A nanobody against a Chloroflexia methylated-DNA--protein-cysteine methyltransferase

The surface that the binder covered was made of two helical stretches and the loops around them. It belonged to the methylated-DNA--protein-cysteine methyltransferase of a Chloroflexia bacterium, and the binder was a nanobody of 122 residues. All structures and outcomes here came from a prediction model, and real binding may differ.

Target sequence: MSAIAEAPREPPPVSFPRRDRVWYTRIESPIGPLILAATPEGLREIEFAKSMTEEMFGARLRERGAEPVRVERILDAVPGVRPHLEHAAAELREYFSGQRARFDVPLDWGAMAPFQRAVLEATAAVPFGHLETYAGIARKIGKPGATRAVGNALGRNPIPVIVPCHRVIRSDASIGGYTGGLEIKQQLLSLEGVMLA

Starting nanobody: QVQLQESGGGLVQPGGSLTLSCAASGYALSNRRVGWFRQAPGKENEGVAAITVVLGYPTYADSVKGRFTISRDNAKDTVYLRMNSLKPEDTAIYYCASRLPYRADLKEYDYWGQGTQVTVSS

The two are predicted to dock like this:
Amino acid sequence: MSAIAEAPREPPPVSFPRRDRVWYTRIESPIGPLILAATPEGLREIEFAKSMTEEMFGARLRERGAEPVRVERILDAVPGVRPHLEHAAAELREYFSGQRARFDVPLDWGAMAPFQRAVLEATAAVPFGHLETYAGIARKIGKPGATRAVGNALGRNPIPVIVPCHRVIRSDASIGGYTGGLEIKQQLLSLEGVMLA
Amino acid sequence: QVQLQESGGGLVQPGGSLTLSCAASGYALSNRRVGWFRQAPGKENEGVAAITVVLGYPTYADSVKGRFTISRDNAKDTVYLRMNSLKPEDTAIYYCASRLPYRADLKEYDYWGQGTQVTVSS
Repeated sequence: MSAIAEAPREPPPVSFPRRDRVWYTRIESPIGPLILAATPEGLREIEFAKSMTEEMFGARLRERGAEPVRVERILDAVPGVRPHLEHAAAELREYFSGQRARFDVPLDWGAMAPFQRAVLEATAAVPFGHLETYAGIARKIGKPGATRAVGNALGRNPIPVIVPCHRVIRSDASIGGYTGGLEIKQQLLSLEGVMLA
Repeated sequence: QVQLQESGGGLVQPGGSLTLSCAASGYALSNRRVGWFRQAPGKENEGVAAITVVLGYPTYADSVKGRFTISRDNAKDTVYLRMNSLKPEDTAIYYCASRLPYRADLKEYDYWGQGTQVTVSS
């Protein structure tokens, strides 16, 4: 009878503040299915869902200490979150249809290391149809020797497309890497009128 | 110089089908948005359909959804408008137009074709 003591009321979840709840849903797009994830503060993540299921995405959120809330349709999200998902989806459709160059949807950066935050903010400032280099981003954030670290931070960009890491290339004008794959990076650059040989 | 040329217009009975073509010369369409517009007698020009060519991503006016299909052939630098279930109110001169990649003001198409007549006879 002794070894079965259940958790004392499973309250140990006290280490999980409720503000970590993340609502997410899948949408279709011309670059493949996407998962959009948002909180009341704004859009938190975009994930390329070609091989990432909603179940896998939810499990990843849980591993990171969030409470994932899957919604089947955007209109099913709670009122504090639904506008962010609606705006993100609408603005992405406008971008893909060639009718939007800038995104206005609020972003929720979440808990993020200062270096990564600086890299992503500098990247967000790269305009539609313009390029920046990894070294150029490093200089803009006051860390000119950090080119490799910039690349690593961009590889962990939680909000691709909207935070435009596809606009960052190598100094020799070669395309560099991209989390969603080089085909998508090339398509996005081509959409923006950028032609890399 | 950059040019667009429409073809495929003609006379068709109500309920019939036509396919319009828009071929580019002097440049590639792959990084452009291409739209079809129409102007009926005594009416203003209206957008019909458009495609973001590199993505193959179409949009349609409500009046033609489900009846018209826009598509592309990148190998031929050509965009197509397949028009099914044609009605007399589809009678118009159809123009194709393209625009360069997005800029701050994305409202205007900068290259236009000469137009092709589509007539849906009663």

Numbering is sequential along each chain and follows no antibody scheme. At the start, the binder's CDR2 lay across target P30, F96 and S97 and reached Q187, S190 and L191, while an arginine each from CDR1 and CDR3 hydrogen-bonded to the target backbone. Every replacement below was in the binder, and each round was built on and compared with the best design so far.

Round 1 combined R33Q in CDR1, L55A in CDR2 and Y102L in CDR3. R33 had hydrogen-bonded to the backbone of target S97, L55 had rested on target P30, F96 and Q187, and Y102 had only grazed the surface. The result was a large predicted loss, with no reliable pose. Shortening two contacting side chains at once may have removed too much support.

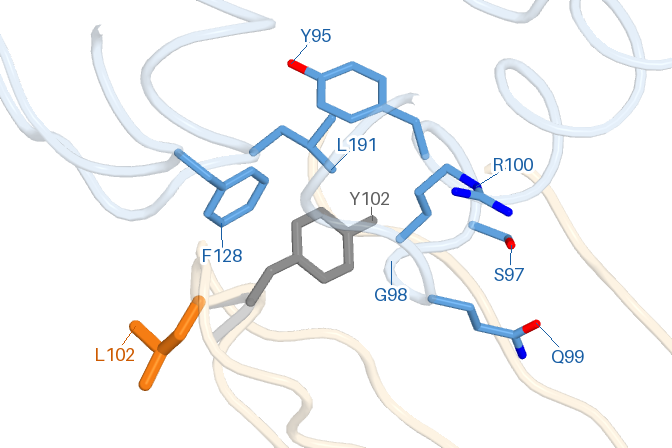
Y102L near target G98, Q99, R100 and F128, with the old side chain gray, the new one orange and target residues blue. Throughout, dashed lines are the polar contacts of just the one model drawn; the description keeps to bonds found in a majority of the models.

Round 2 tried P101T in CDR3, where the proline had just brushed target F128 and L191. Computed binding went up, and the replacement was kept. T101 lay against target L191 and hydrogen-bonded to its backbone, while binder Y102 settled onto target E192 and G193. Threonine can donate hydrogen bonds and leaves a loop freer than proline does, which probably helped CDR3 seat itself.

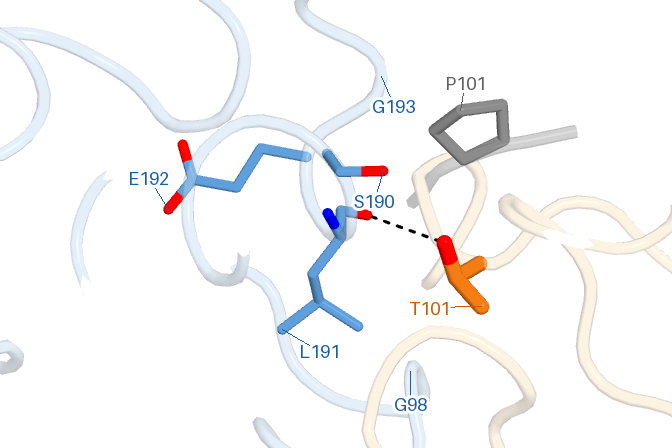
P101T beside target L191, E192 and G193.

Round 3 made V53I and V54L in CDR2 and A104G in CDR3. V53 had no lasting contact, V54 touched target L191, and A104 touched target Q99 and R100. Computed binding fell sharply, and the model could not place the binder with confidence. The glycine may have loosened CDR3, though no single replacement could be blamed.

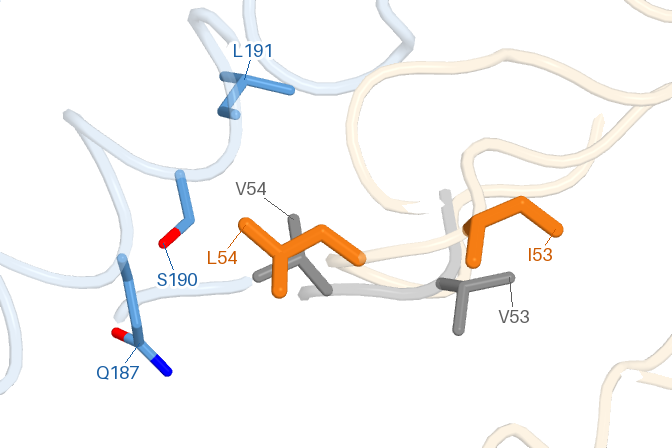
V53I and V54L near target Q187, S190 and L191.

Round 4 brought together R33L, Y57M and R99S. The two arginines had hydrogen-bonded to the backbone of target S97 and G98, and Y57 in CDR2 had covered target P30, F96 and S97. This set was expected to hurt badly and gave no dependable pose. Leucine has no side-chain donor and serine is short, so both bonds were probably lost along with the aromatic cover.

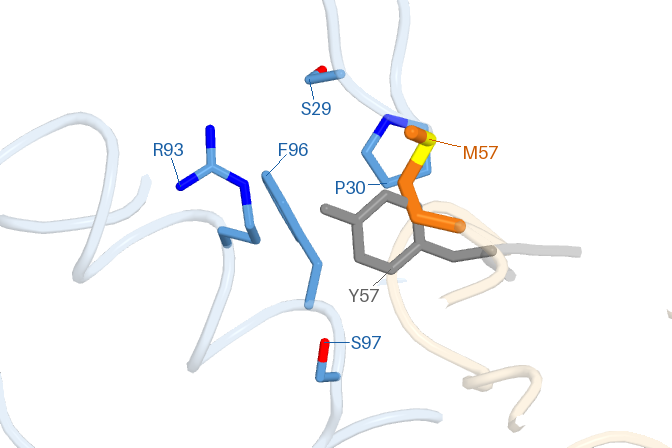
Y57M near target P30, F96 and S97.

In round 5 the replacements were R33Y, T101N and Y102Q. R33 had bonded to the backbone of target S97 and T101 to that of target L191, while Y102 lay on target F128, E192 and G193. A large predicted loss followed, and the pose became uncertain. The new residues could all form hydrogen bonds, but perhaps not with the reach or geometry needed.

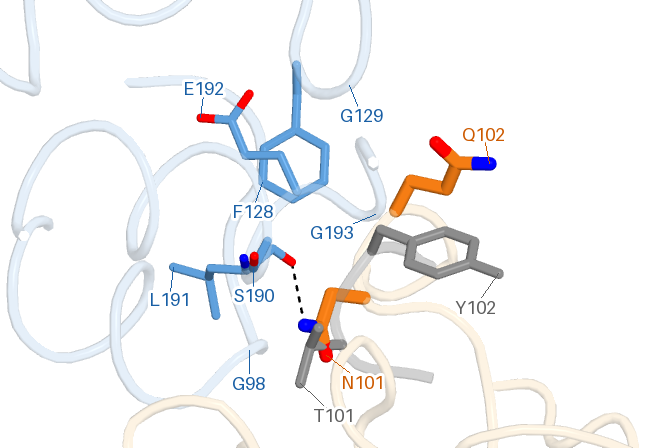
T101N and Y102Q near target F128, L191, E192 and G193.

Round 6 tested Y57F, removing the hydroxyl from the ring that sat on target P30, F96 and S97. Computed binding went down. F57 kept all three neighbors and added target R93, so the contacts did not explain the loss. The hydroxyl may have suited this partly polar spot.

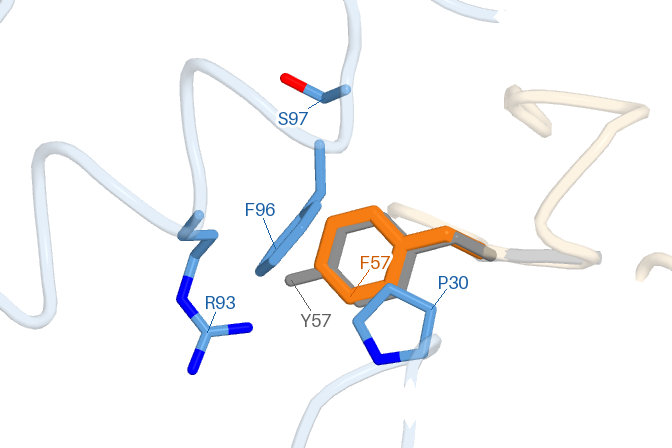
Y57F with target P30, R93, F96 and S97.

Round 7 introduced A104R, where the alanine had nestled against target Q99 and R100. The replacement was expected to hurt. R104 found no steady partner, and although binder Y102 gained a bond to the backbone of target Y95, binder R99 and T101 lost their backbone bonds. A long, positive side chain beside target R100 may have pushed CDR3 out of place.

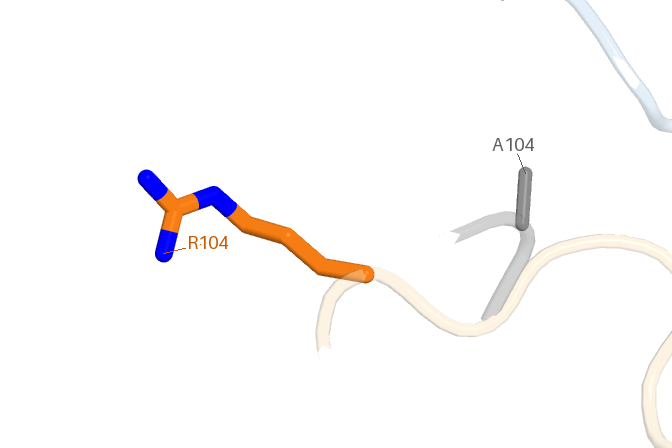
A104R, with no target residue near enough to be drawn.

Round 8 made L55N, Y57L and Y102H. L55 and Y57 had shared target P30 and F96, and Y102 had lain on target F128, E192 and G193. Computed binding dropped steeply, leaving no trustworthy pose. A polar residue at 55 and no ring at 57 plausibly weakened the hydrophobic cover over the target's proline and phenylalanine.

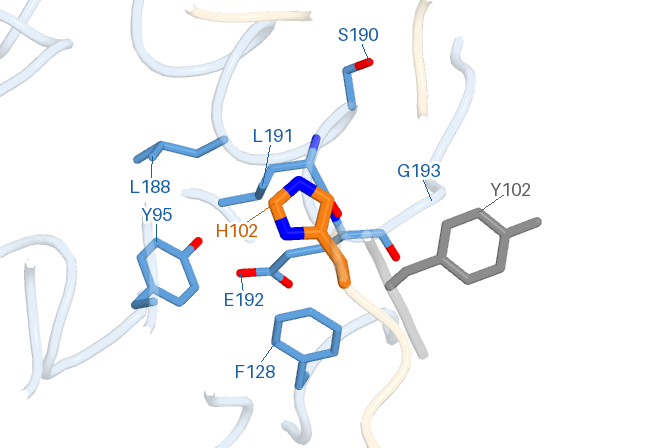
Y102H near target F128, E192 and G193.

Round 9 paired T52V in CDR2 with Y102N. T52 had hydrogen-bonded to the backbone of target F96, and Y102 still lay on target F128, E192 and G193. The pair gave a predicted gain and was carried forward. V52 touched target S97, N102 kept the tyrosine's neighbors and bonded to the backbone of target E192, and binder R33 added a bond to target Q99. These new bonds may have outweighed the one lost, but neither replacement was tested alone.

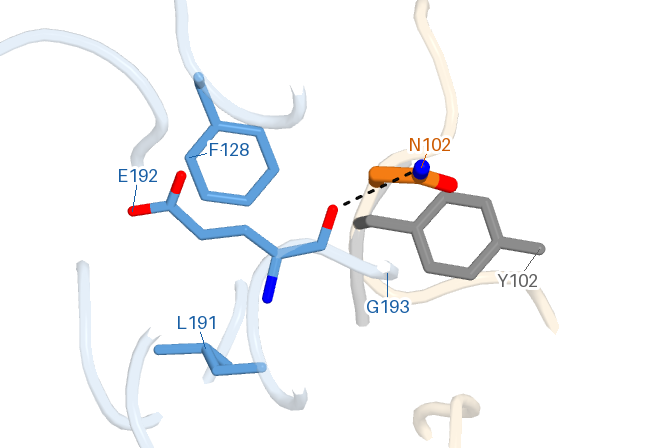
Y102N beside target F128, E192 and G193.

Round 10 tried V54F at a valine that touched target S190 and L191. This was a predicted loss. The ring also reached target Q187, but binder L55 came away from target F96 and L191, and binder N102 lost its bond to target E192. In this setting the added bulk seemed to unseat other contacts.

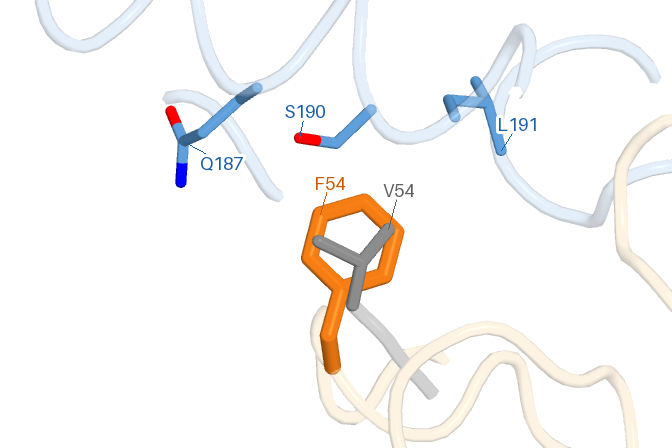
V54F against target Q187, S190 and L191.

Round 11 combined R33Q, Y57L and N102Y. R33 had bonded to target S97 and Q99, Y57 had covered target P30, F96 and S97, and N102 had bonded to target E192. The set was expected to hurt severely, and no pose was convincing. Tyrosine at 102 had been compatible with a pose before, so suspicion fell more on the other two.

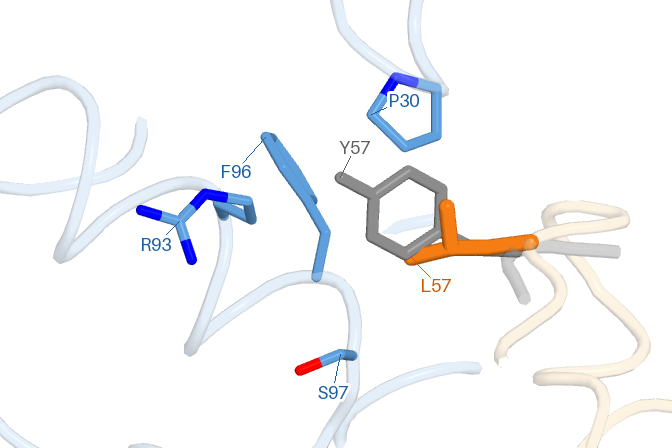
Y57L near target P30, F96 and S97.

Round 12 trimmed three side chains with V52A, T101S and L106A. V52 had touched target S97, T101 target L191, and L106 in CDR3 target Q99 and R100. Computed binding went far down, and the binder had no settled placement. Each replacement removed carbon from a contact, probably leaving the fit too loose.

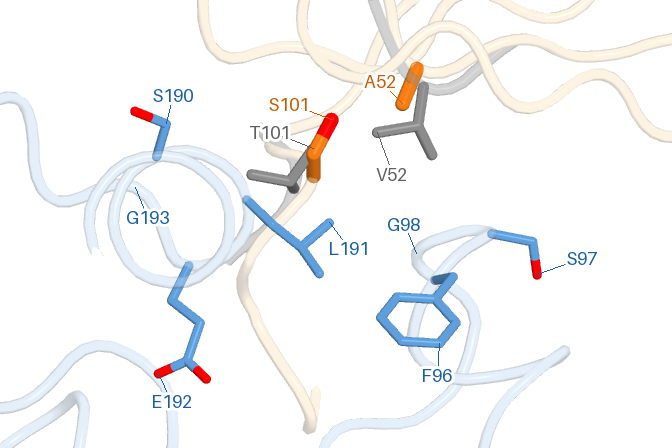
V52A and T101S near target S97 and L191.

Round 13 made Y57W, T101L and N102D. Y57 had rested on target P30, F96 and S97, while T101 and N102 had bonded to the backbone of target L191 and E192. The predicted loss was large. W57 added target S29 and L101 stayed on target L191, but both backbone bonds vanished and D102 hardly met the surface. Aspartate lacks asparagine's amide donor and may have been repelled by target E192.

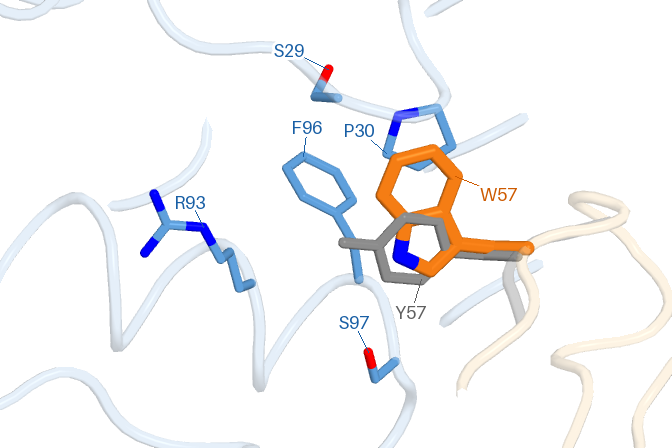
Y57W with target S29, P30, F96 and S97.

Round 14 introduced R33F, L55I and R99Q. The arginines had bonded to target S97, G98 and Q99, and L55 had touched target P30, F96, Q187 and L191. Computed binding went down heavily, with no credible pose. Losing both long donors was a likelier cause than the modest change from leucine to isoleucine, though they were not separated.

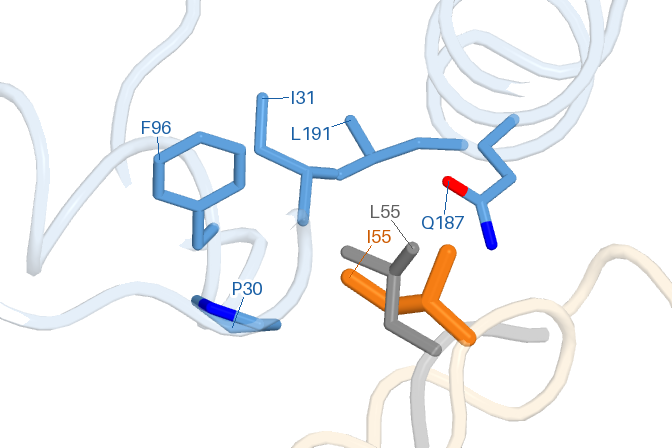
L55I near target P30, F96, Q187 and L191.

Round 15 combined N31R in CDR1 with V54F and T101L. N31 had no regular contact, V54 touched target S190 and L191, and T101 bonded to the backbone of target L191. Computed binding rose, and all three were kept. R31 hydrogen-bonded to target S190 and lay against M195, F54 spanned target Q187, S190 and L191, and L101 met target L191 without the old bond. V54F alone had been a predicted loss, so the arginine's added reach or better hydrophobic packing around target L191 may have tipped the balance.

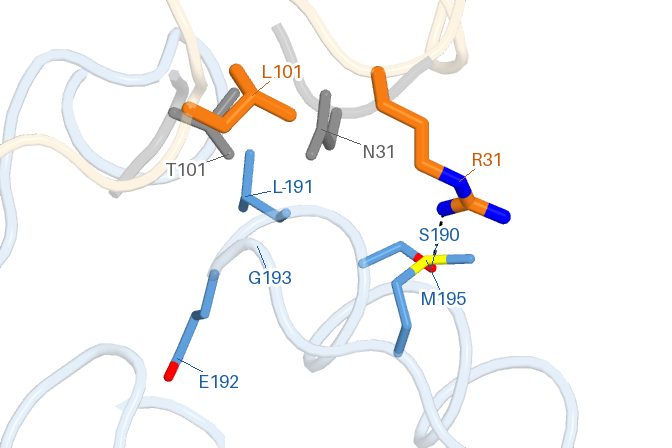
N31R and T101L near target S190, L191 and M195.

Round 16 tried T59H in CDR2 with R99Q and N102K. T59 had skimmed target S97 and Q99, while R99 and N102 had bonded to the backbone of target G98 and E192. There was a large predicted loss, and the pose was again unresolved. CDR3 probably could not spare both of its backbone anchors.

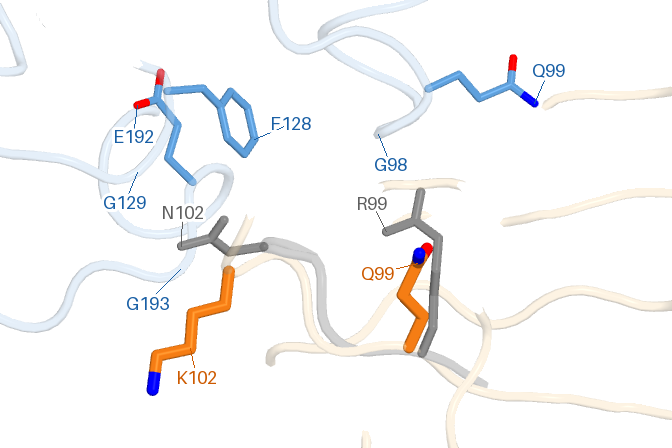
R99Q and N102K near target G98, F128 and E192.

Round 17 tested S30Y in CDR1, where the serine had no persistent contact. Computed binding was essentially unchanged, and the replacement was not kept. The tyrosine found no partner either, which likely explained its lack of effect.

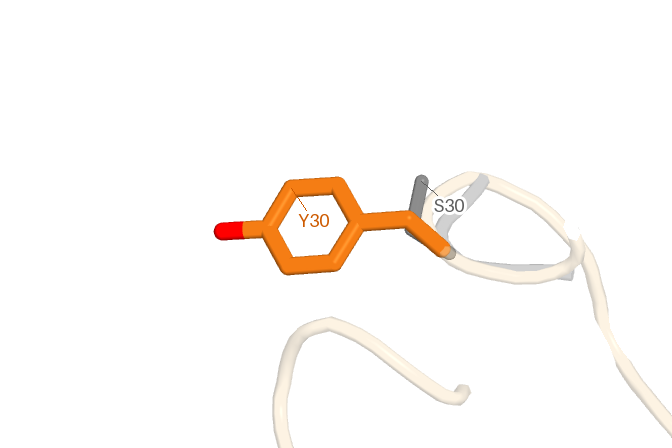
S30Y, with no target residue close enough to be shown.

Round 18 joined S30Y with G56D in CDR2 and E108K in CDR3. None of the old residues had a steady contact. The combination was expected to help and was kept. The new residues made no steady contacts either, so the interface did not explain the gain. Since S30Y alone had been neutral, the other two may have acted through loop shape or charge.

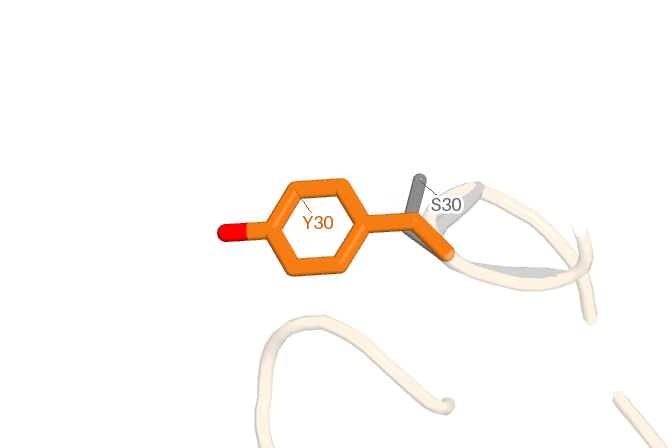
S30Y, drawn with no target residue in range.

The round 18 design was the best overall, with a confidently modelled interface and a large predicted gain over the start. It carried S30Y, N31R, T52V, V54F, G56D, P101L, Y102N and E108K.

Final nanobody: QVQLQESGGGLVQPGGSLTLSCAASGYALYRRRVGWFRQAPGKENEGVAAIVVFLDYPTYADSVKGRFTISRDNAKDTVYLRMNSLKPEDTAIYYCASRLLNRADLKKYDYWGQGTQVTVSS

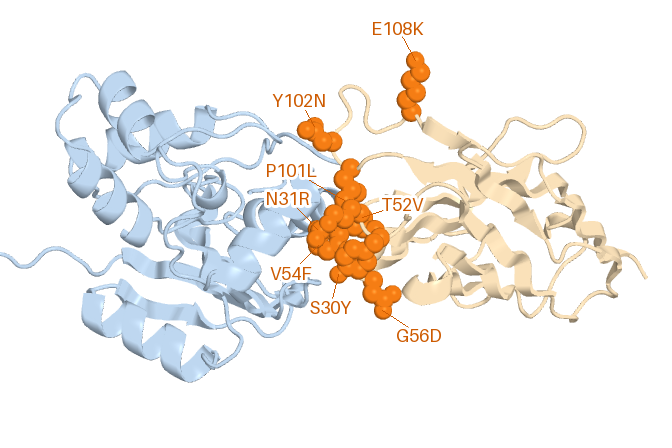
The whole final complex, with the target pale blue, the binder pale orange and side chains that differ from the start as orange spheres.

The predictions favored a binder that paired backbone hydrogen bonds with hydrophobic cover. Arginines at binder 33 and 99 served the target's S97 to Q99 stretch, asparagine at 102 met the backbone of target E192, and arginine at 31 reached target S190 and M195. Binder Y57 and L55 covered target P30, with the tyrosine extending over F96 and S97 beside binder V52. Binder F54, L55 and L101 surrounded target L191, although F54 was favored only in company, and binder L106 lay on target Q99 and R100.

The predictions argued against phenylalanine at binder 57, arginine at 104, and shrinking several contacting side chains together. Every variant that replaced binder R33 or R99 also showed a large predicted loss, always alongside other replacements, so keeping both arginines was the safer choice.